# Minibinder variants against an Hcp1 family effector

The target is an Hcp1 family type VI secretion system effector from Alphaproteobacteria.

Target sequence: MAIYLKFDSVKGSSTTEGFKDQIELNSFQWGAGLGVSSARGGSRTSSEPSVSEITASKVSDKSSQGLFKALLKGEPVGKGTISFTAASKGEAIAYATIDIEDVIVSGFSMSSGGDFPSESISLNFTKFDFVWIGRNDQQEGDPVHLIYDLETNKVNG

Starting binder: SAEERLIKRMARLVNEAIQEMAAPDQSKEAFRAFRRFYAMFFRYLDGEASRSDVARELRAFLRIIKDDPRLGRFYPGFLEIYRELRRRQ

Predicted starting complex, target first:
């Protein structure tokens, strides 16, 4: 199983068919929280959801300078696509994707214990489209989209 | 091997098409045909289906995309795959 990150403006080192020049990720962290207050004898209240930045780890590759440069300049990298893949007989096929828009690299760190360096990146964005496509064990139904605009708080799905 | 090259081409084409096939405004009929084809492709990789099984589902998908203004661009590549699947090994 592998995770690939694509930016048109920043090339990674992947040679995997269908994911050439993409950035291979070793980990992926993303979520959202909703503040819910509970008062005894009262009602619950909630705030607006807070969607986190995406954080990911990767091995250093040819994307590293481009990502760090984008962060240092404060320049958007544009649209990005994260593809979640499953492998069979050495072939990777995407079963879910997240498209993100107006992406800013908001974090970059590099570390090594003496081995080939690893990196952590954080991605800020204004809108996402989370698509569940499915695998061979999902034989029915249409693709399931969840689209959220962080600037307007509009949910489509 | 020839089979390994065919499998790599199929995987590449599937991954190139997957975003368009899953688009929110995409034809449900097109997506369902695509899903049947790629589900059979996974079964083929796992040794649970034949080249003929994959070819059958791919033919159904090809019929849908041939004249589609958005999906027609995928027709030539998948047609070549279909023809290779039909070749006797």
């Amino acid at each position: 199983m592998a995770i690939y990150l694509k930016f048109d403006s920043v090339k990674g080192s992947s040679t995997t068919e269908g994911f050439k020049d993409q950035i291979e990720l070793n980990s992926f962290q993303w979520g959202a929280g909703l503040g819910v207050s509970s008062a005894r004898g009262g009602s619950r209240t909630s705030s607006e959801p807070s969607v986190s930045e995406i954080t990911a780890s990767k091995v250093s590759d040819k994307s590293s300078q481009g990502l760090f440069k984008a962060l240092l300049k404060g320049e958007p990298v544009g649209k990005g696509t994260i593809s979640f893949t499953a492998a069979s007989k050495g072939e990777a096929i995407a079963y879910a994707t997240i498209d993100i828009e107006d992406v800013i690299v908001s974090g970059f760190s590099m570390s090594s214990g003496g081995d080939f360096p690893s990196e952590s990146i954080s991605l800020n964005f204004t809108k996402f489209d989370f698509v569940w496509i499915g695998r061979n064990d999902q034989q029915e139904g249409d693709p399931v989209h969840l689209i959220y605009d962080l600037e307007t708080n509009k949910v489509n799905g | 091997s020839a089979e390994e090259r065919l499998i790599k081409r199929m995987a590449r084409l599937v991954n190139e098409a997957i975003q368009e096939m899953a688009a929110p405004d995409q034809s449900k009929e097109a997506f369902r045909a695509f899903r049947r084809f790629y589900a059979m492709f996974f079964r083929y990789l796992d040794g649970e289906a034949s080249r003929s099984d994959v070819a059958r589902e791919l033919r159904a998908f090809l019929r849908i995309i041939k004249d589609d203004p958005r999906l027609g661009r995928f027709y030539p590549g998948f047609l070549e795959i279909y023809r290779e699947l039909r070749r006797r090994q």

All structures and outcomes here come from comparing computed models of the complex, not from measurement.

## 1. Ala11 to Ile

Binder Ala11, which rests against target Glu91 from helix 1, becomes Ile. For binding to the target, the swap is predicted to be harmful. No reliable pose emerges, possibly because a bulky, branched side chain does not fit here. The starting design remains the current lead.

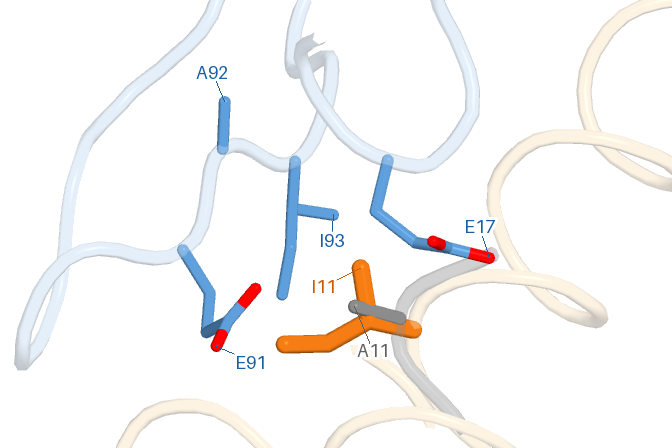
Ala11 to Ile, with the old side chain gray, the new one orange, and target Glu17, Glu91, Ala92 and Ile93 blue. Only one of the repeated predictions is pictured each time, with dashes for its possible hydrogen bonds; only those that persist from model to model count as bonds in the text.

## 2. Arg35 to Phe

In helix 2, binder Arg35 hydrogen-bonds to the backbone of target Glu140 and Gly141. Predicted binding strength for the Phe variant is lower than for the current lead. The binder cannot be placed with confidence, perhaps because Phe offers no side-chain donors to this loop.

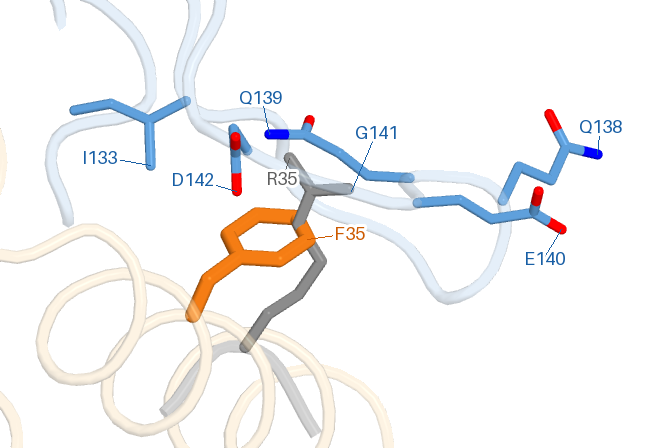
Arg35 to Phe, near target Glu140, Gly141 and Asp142.

## 3. Ile18 to Asn

Binder Ile18, in helix 1, lies against target Ala94 and Ile133. In silico, swapping it for Asn should lower affinity. The resulting pose is uncertain, but a polar amide probably suits this hydrophobic patch poorly.

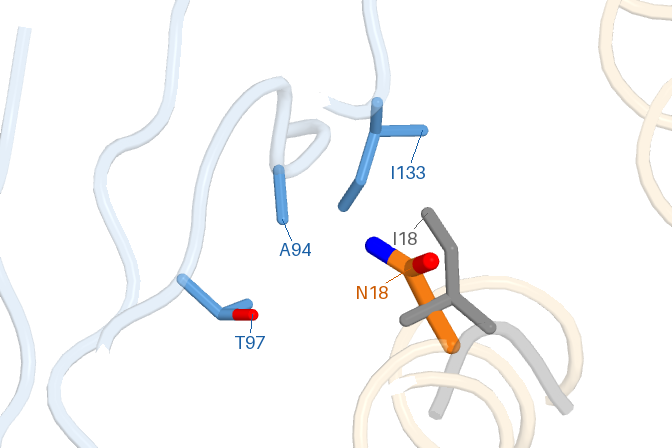
Ile18 to Asn, beside target Ala94, Thr97 and Ile133.

## 4. Ala23 to Gly

Ala23, in the binder's loop, only grazes target His145. Replacing it with Gly is predicted to be highly beneficial for binding, and this variant becomes the current lead.

The Gly23 backbone hydrogen-bonds to target Asp129. Binder Gln19 gains packing against target Phe19 and hydrogen bonds to Gln22 and the Gly18 backbone, while binder Ile7, Pro24 and Phe31 lose contact with target Glu91, His145 and Asp142, respectively. Glycine's backbone freedom may let the binder settle into a better position.

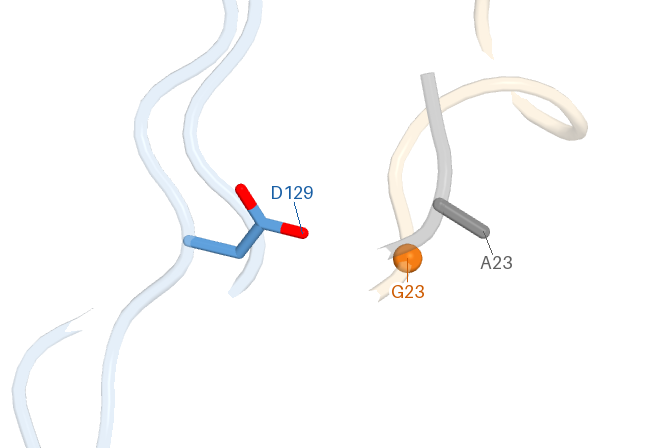
Ala23 to Gly near target Asp129, with the old binder superposed on the new pose.

## 5. Leu45 to Phe

Binder Leu45, in helix 2, contacts target Lys89. Modelled binding for the Phe variant is far weaker than for the current lead. Phe45 finds no lasting partner, binder Ile18 leaves target Ala94, and binder Gln19 leaves target Gly18 and Phe19. These distant losses suggest that the rigid ring shifts the whole binder.

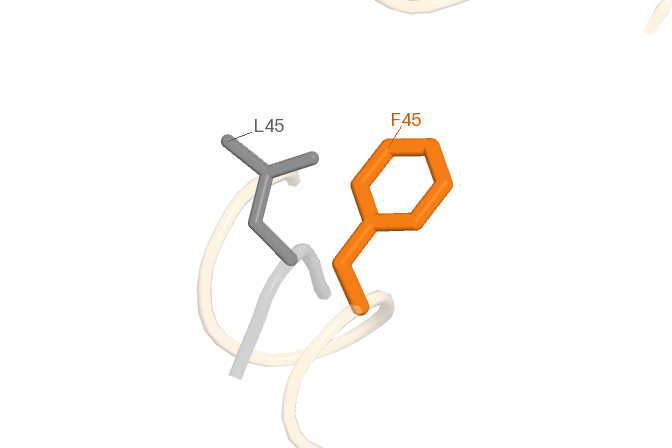
Leu45 to Phe, with the old binder superposed on the new pose and no target residue near enough to draw.

## 6. Asn15 to Val

From helix 1, binder Asn15 touches target Gly18 and Phe19 and hydrogen-bonds to the backbone of Ala92 and Ala94. In silico, a swap to Val should sharply lower affinity. No dependable pose results, plausibly because Val cannot reproduce the amide's pairing with the target strand.

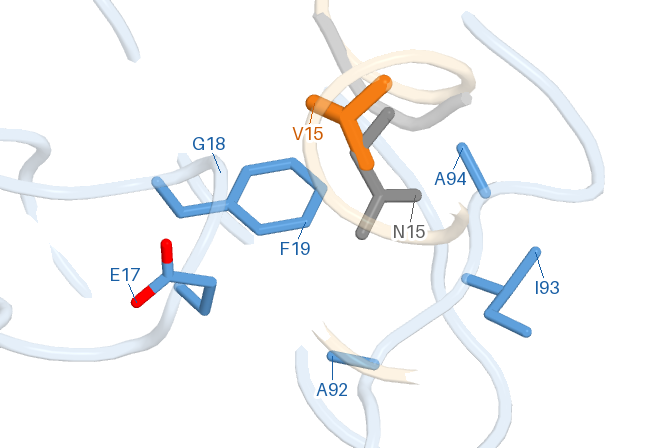
Asn15 to Val, among target Gly18, Phe19, Ala92 and Ala94.

## 7. Phe42 to Val

Binder Phe42, in helix 2, sits against target Ser88, Ile93 and Arg135. The swap to Val is predicted to benefit binding and is carried forward.

Val42 only brushes those residues, and binder Leu45 leaves target Lys89. However, binder Ile7 regains target Glu91, binder Tyr38 meets target Ala94, and binder Asn15 hydrogen-bonds to the target's Glu17 backbone. A smaller side chain may allow a closer fit elsewhere.

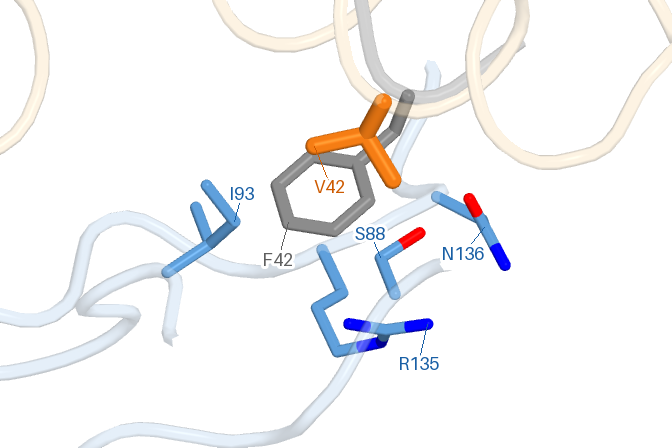
Phe42 to Val, facing target Ser88, Ile93 and Arg135.

## 8. Arg35 to Tyr

Binder Arg35 now hydrogen-bonds to the backbone of target Asp142. Computed binding strength for the Tyr variant falls below that of the current lead. Tyr35 leans on target Ile133, but binder Phe31 loses that residue, and the contacts just gained by binder Asn15 and Tyr38 disappear. Aromatic packing seems a poor substitute for arginine's charge and flexible reach.

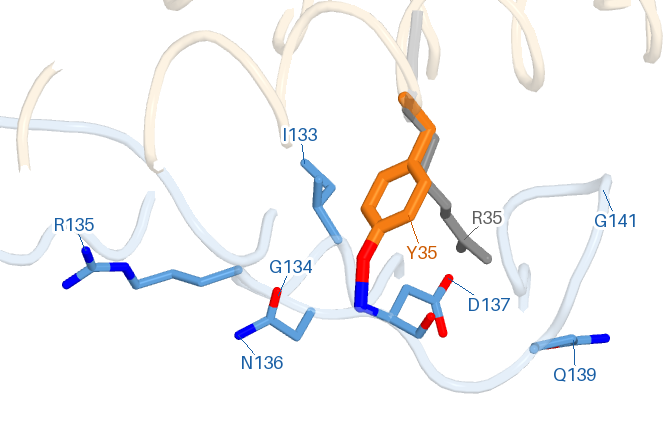
Arg35 to Tyr, near target Ile133, Gly134 and Gly141.

## 9. Arg43 to His

Binder Arg43, in helix 2, has no persistent target contact. In silico, changing it to His should not alter affinity, and the swap is not kept. His43 skims target Gln138, consistent with a peripheral position. Binder Arg35 loses its bond to target Asp142 at no evident cost.

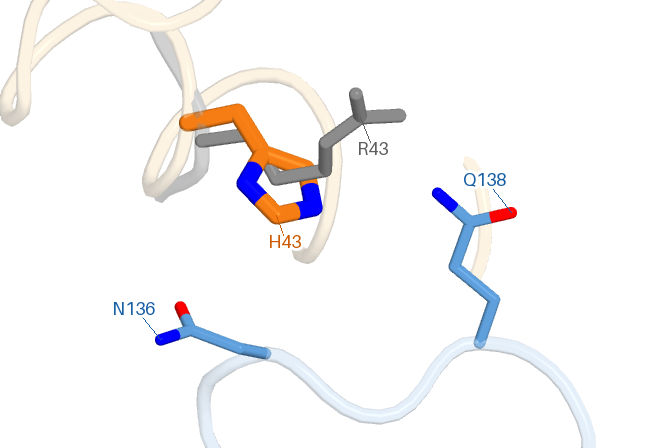
Arg43 to His, near target Asn136 and Gln138.

## 10. Arg35 to Asp

Binder Arg35, bonded to the target's Asp142 backbone in the current lead, becomes Asp. The predicted effect on binding is harmful. Asp35 touches target Gly134 and hydrogen-bonds to its backbone, while binder Tyr38 loses its own bond there. A short acid probably suits this acidic loop less well than a long, positive side chain.

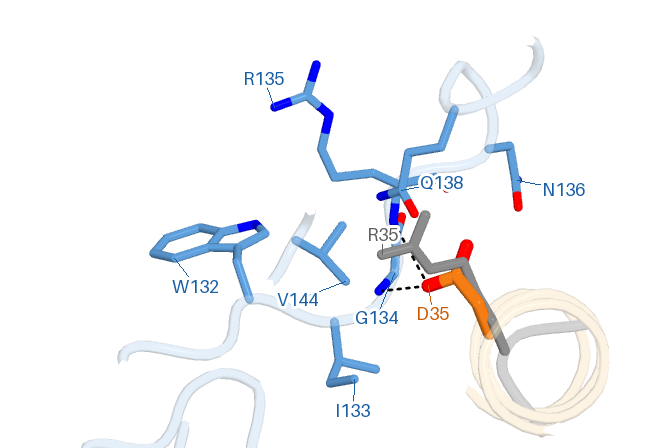
Arg35 to Asp, beside target Ile133, Gly134 and Arg135.

## 11. Phe31 to Met

Binder Phe31, in helix 2, covers target Val131, Ile133, Pro143 and His145. Predicted binding strength for the Met variant is about level with the current lead, which is retained.

Met31 keeps only Pro143, and binder Tyr38 loses target Ala94. New packing by binder Arg32 against target Asp142, and binder Arg35 against target Pro143, may compensate.

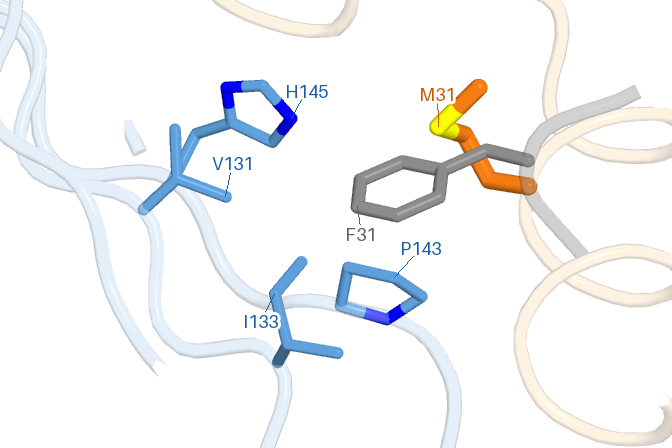
Phe31 to Met, facing target Val131, Ile133, Pro143 and His145.

## 12. Ile7 to Ala

Binder Ile7, in helix 1, touches target Glu91. In silico, trimming it to Ala should leave affinity essentially unchanged, and Ile stays. Ala7 makes no consistent contact, suggesting that this packing contributes little.

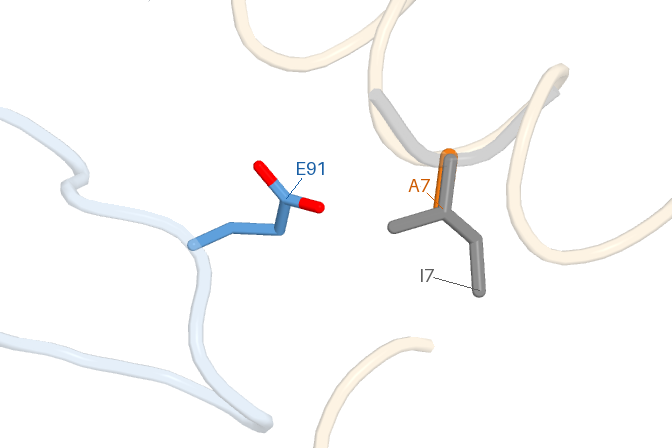
Ile7 to Ala, near target Glu91.

## 13. Ala11 to Ser, Pro24 to Thr and Phe31 to Met

This variant puts Ser at binder Ala11, which lightly touches target Glu91 and Ile93; Thr at binder loop residue Pro24, which contacts target Ile147; and Met at binder Phe31, which covers target Val131, Ile133, Pro143 and His145. Together the swaps are predicted to benefit binding, and all three enter the current lead.

Ser11 packs against and hydrogen-bonds to target Glu91, the Thr24 backbone bonds to target His145, and binder Met31 and Arg35 both touch target Pro143. Binder Asn15 and Arg35 lose their bonds to the target backbone at Glu17 and Asp142, and binder Tyr38 leaves target Ala94. Since Met31 alone is neutral, the new hydrogen bonds may matter, but no single swap can be credited.

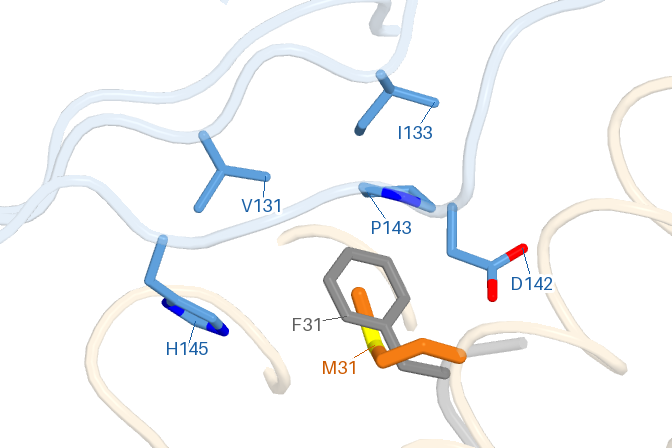
Phe31 to Met, with target Ile133, Asp142, Pro143 and His145.

## 14. Val42 to Glu

Binder Val42 makes only glancing contact with target Ser88 and Arg135. Expected binding strength for the Glu variant is lower than for the current lead.

Glu42 forms a salt bridge with target Arg135, and binder Gln26 hydrogen-bonds to target His145. Yet the bonds from binder Ser11 and Asp46 to target Glu91 and Ser88, respectively, break. Like Phe, Glu may be too large for the best overall fit.

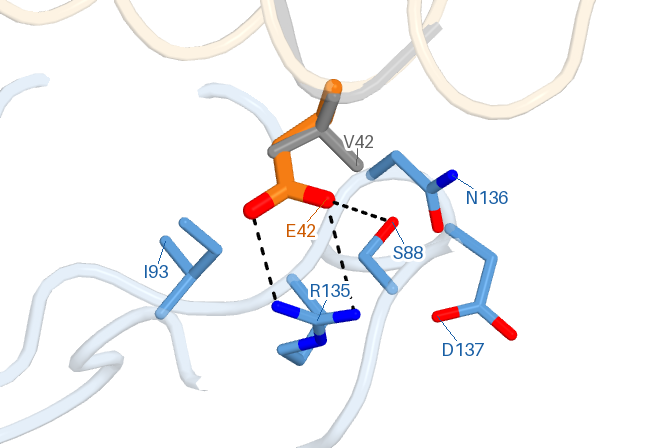
Val42 to Glu, beside target Ser88, Ile93 and Arg135.

## 15. Asp25 to Pro

Asp25, in the binder's loop, has no regular partner on the target. In silico, swapping it for Pro should raise affinity, and the variant becomes the current lead. Pro25 nestles against target His145 and Ile147, and binder Val42 now packs against target Arg135. The ring probably adds nonpolar surface and may steady the loop.

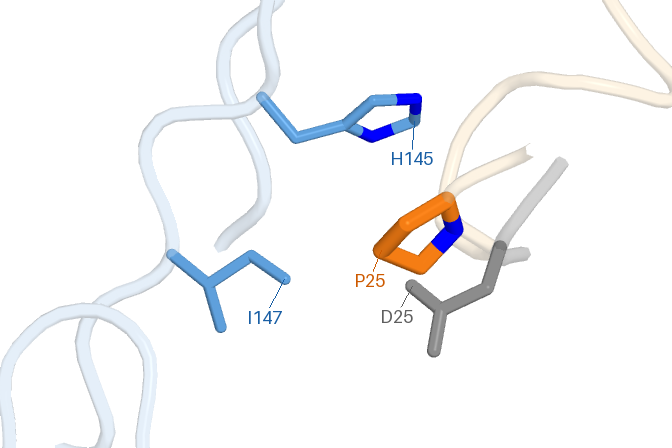
Asp25 to Pro, beside target His145 and Ile147.

## The best design and what the target favors

The best design carries Ser11, Gly23, Thr24, Pro25, Met31 and Val42. Its interface is modelled with confidence, and it is predicted to bind far better than the start.

Final binder: SAEERLIKRMSRLVNEAIQEMAGTPQSKEAMRAFRRFYAMFVRYLDGEASRSDVARELRAFLRIIKDDPRLGRFYPGFLEIYRELRRRQ

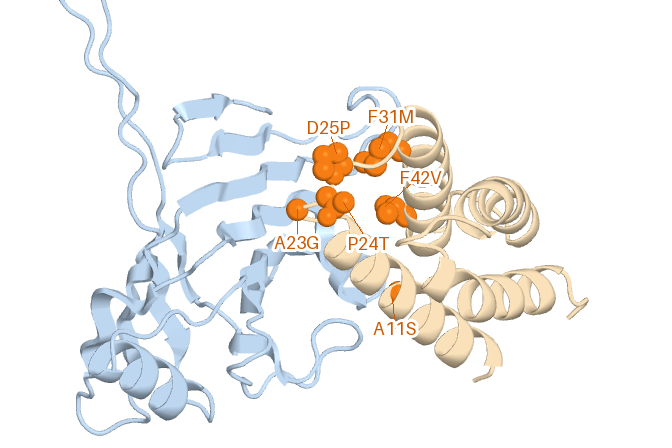
The final complex, with the target pale blue, the binder pale orange and side chains that differ from the start as orange spheres.

In binder helix 1, the predictions favor Asn15 for hydrogen bonds to the target backbone at Ala92 and Ala94, hydrophobic Ile18 against target Ala94 and Ile133, and a small residue at position 11. In the loop, they favor flexible Gly23 near target Asp129 and Pro25 against target His145 and Ile147. In helix 2, they favor long, positive Arg35, which ends up bonded to the backbone of target Ile133 and Gly141, along with compact Val42 and aliphatic Leu45.

Binder Lys8 and Arg12 form salt bridges with target Glu91 and Glu17, and binder Tyr38 and Phe41 cover target Ile93, though no variant tests these four. Binder positions 7, 31 and 43 tolerate the swaps tried. The predictions disfavor Ile at 11, Val at 15, Asn at 18, aromatic or acidic residues at 35 and 42, and Phe at 45.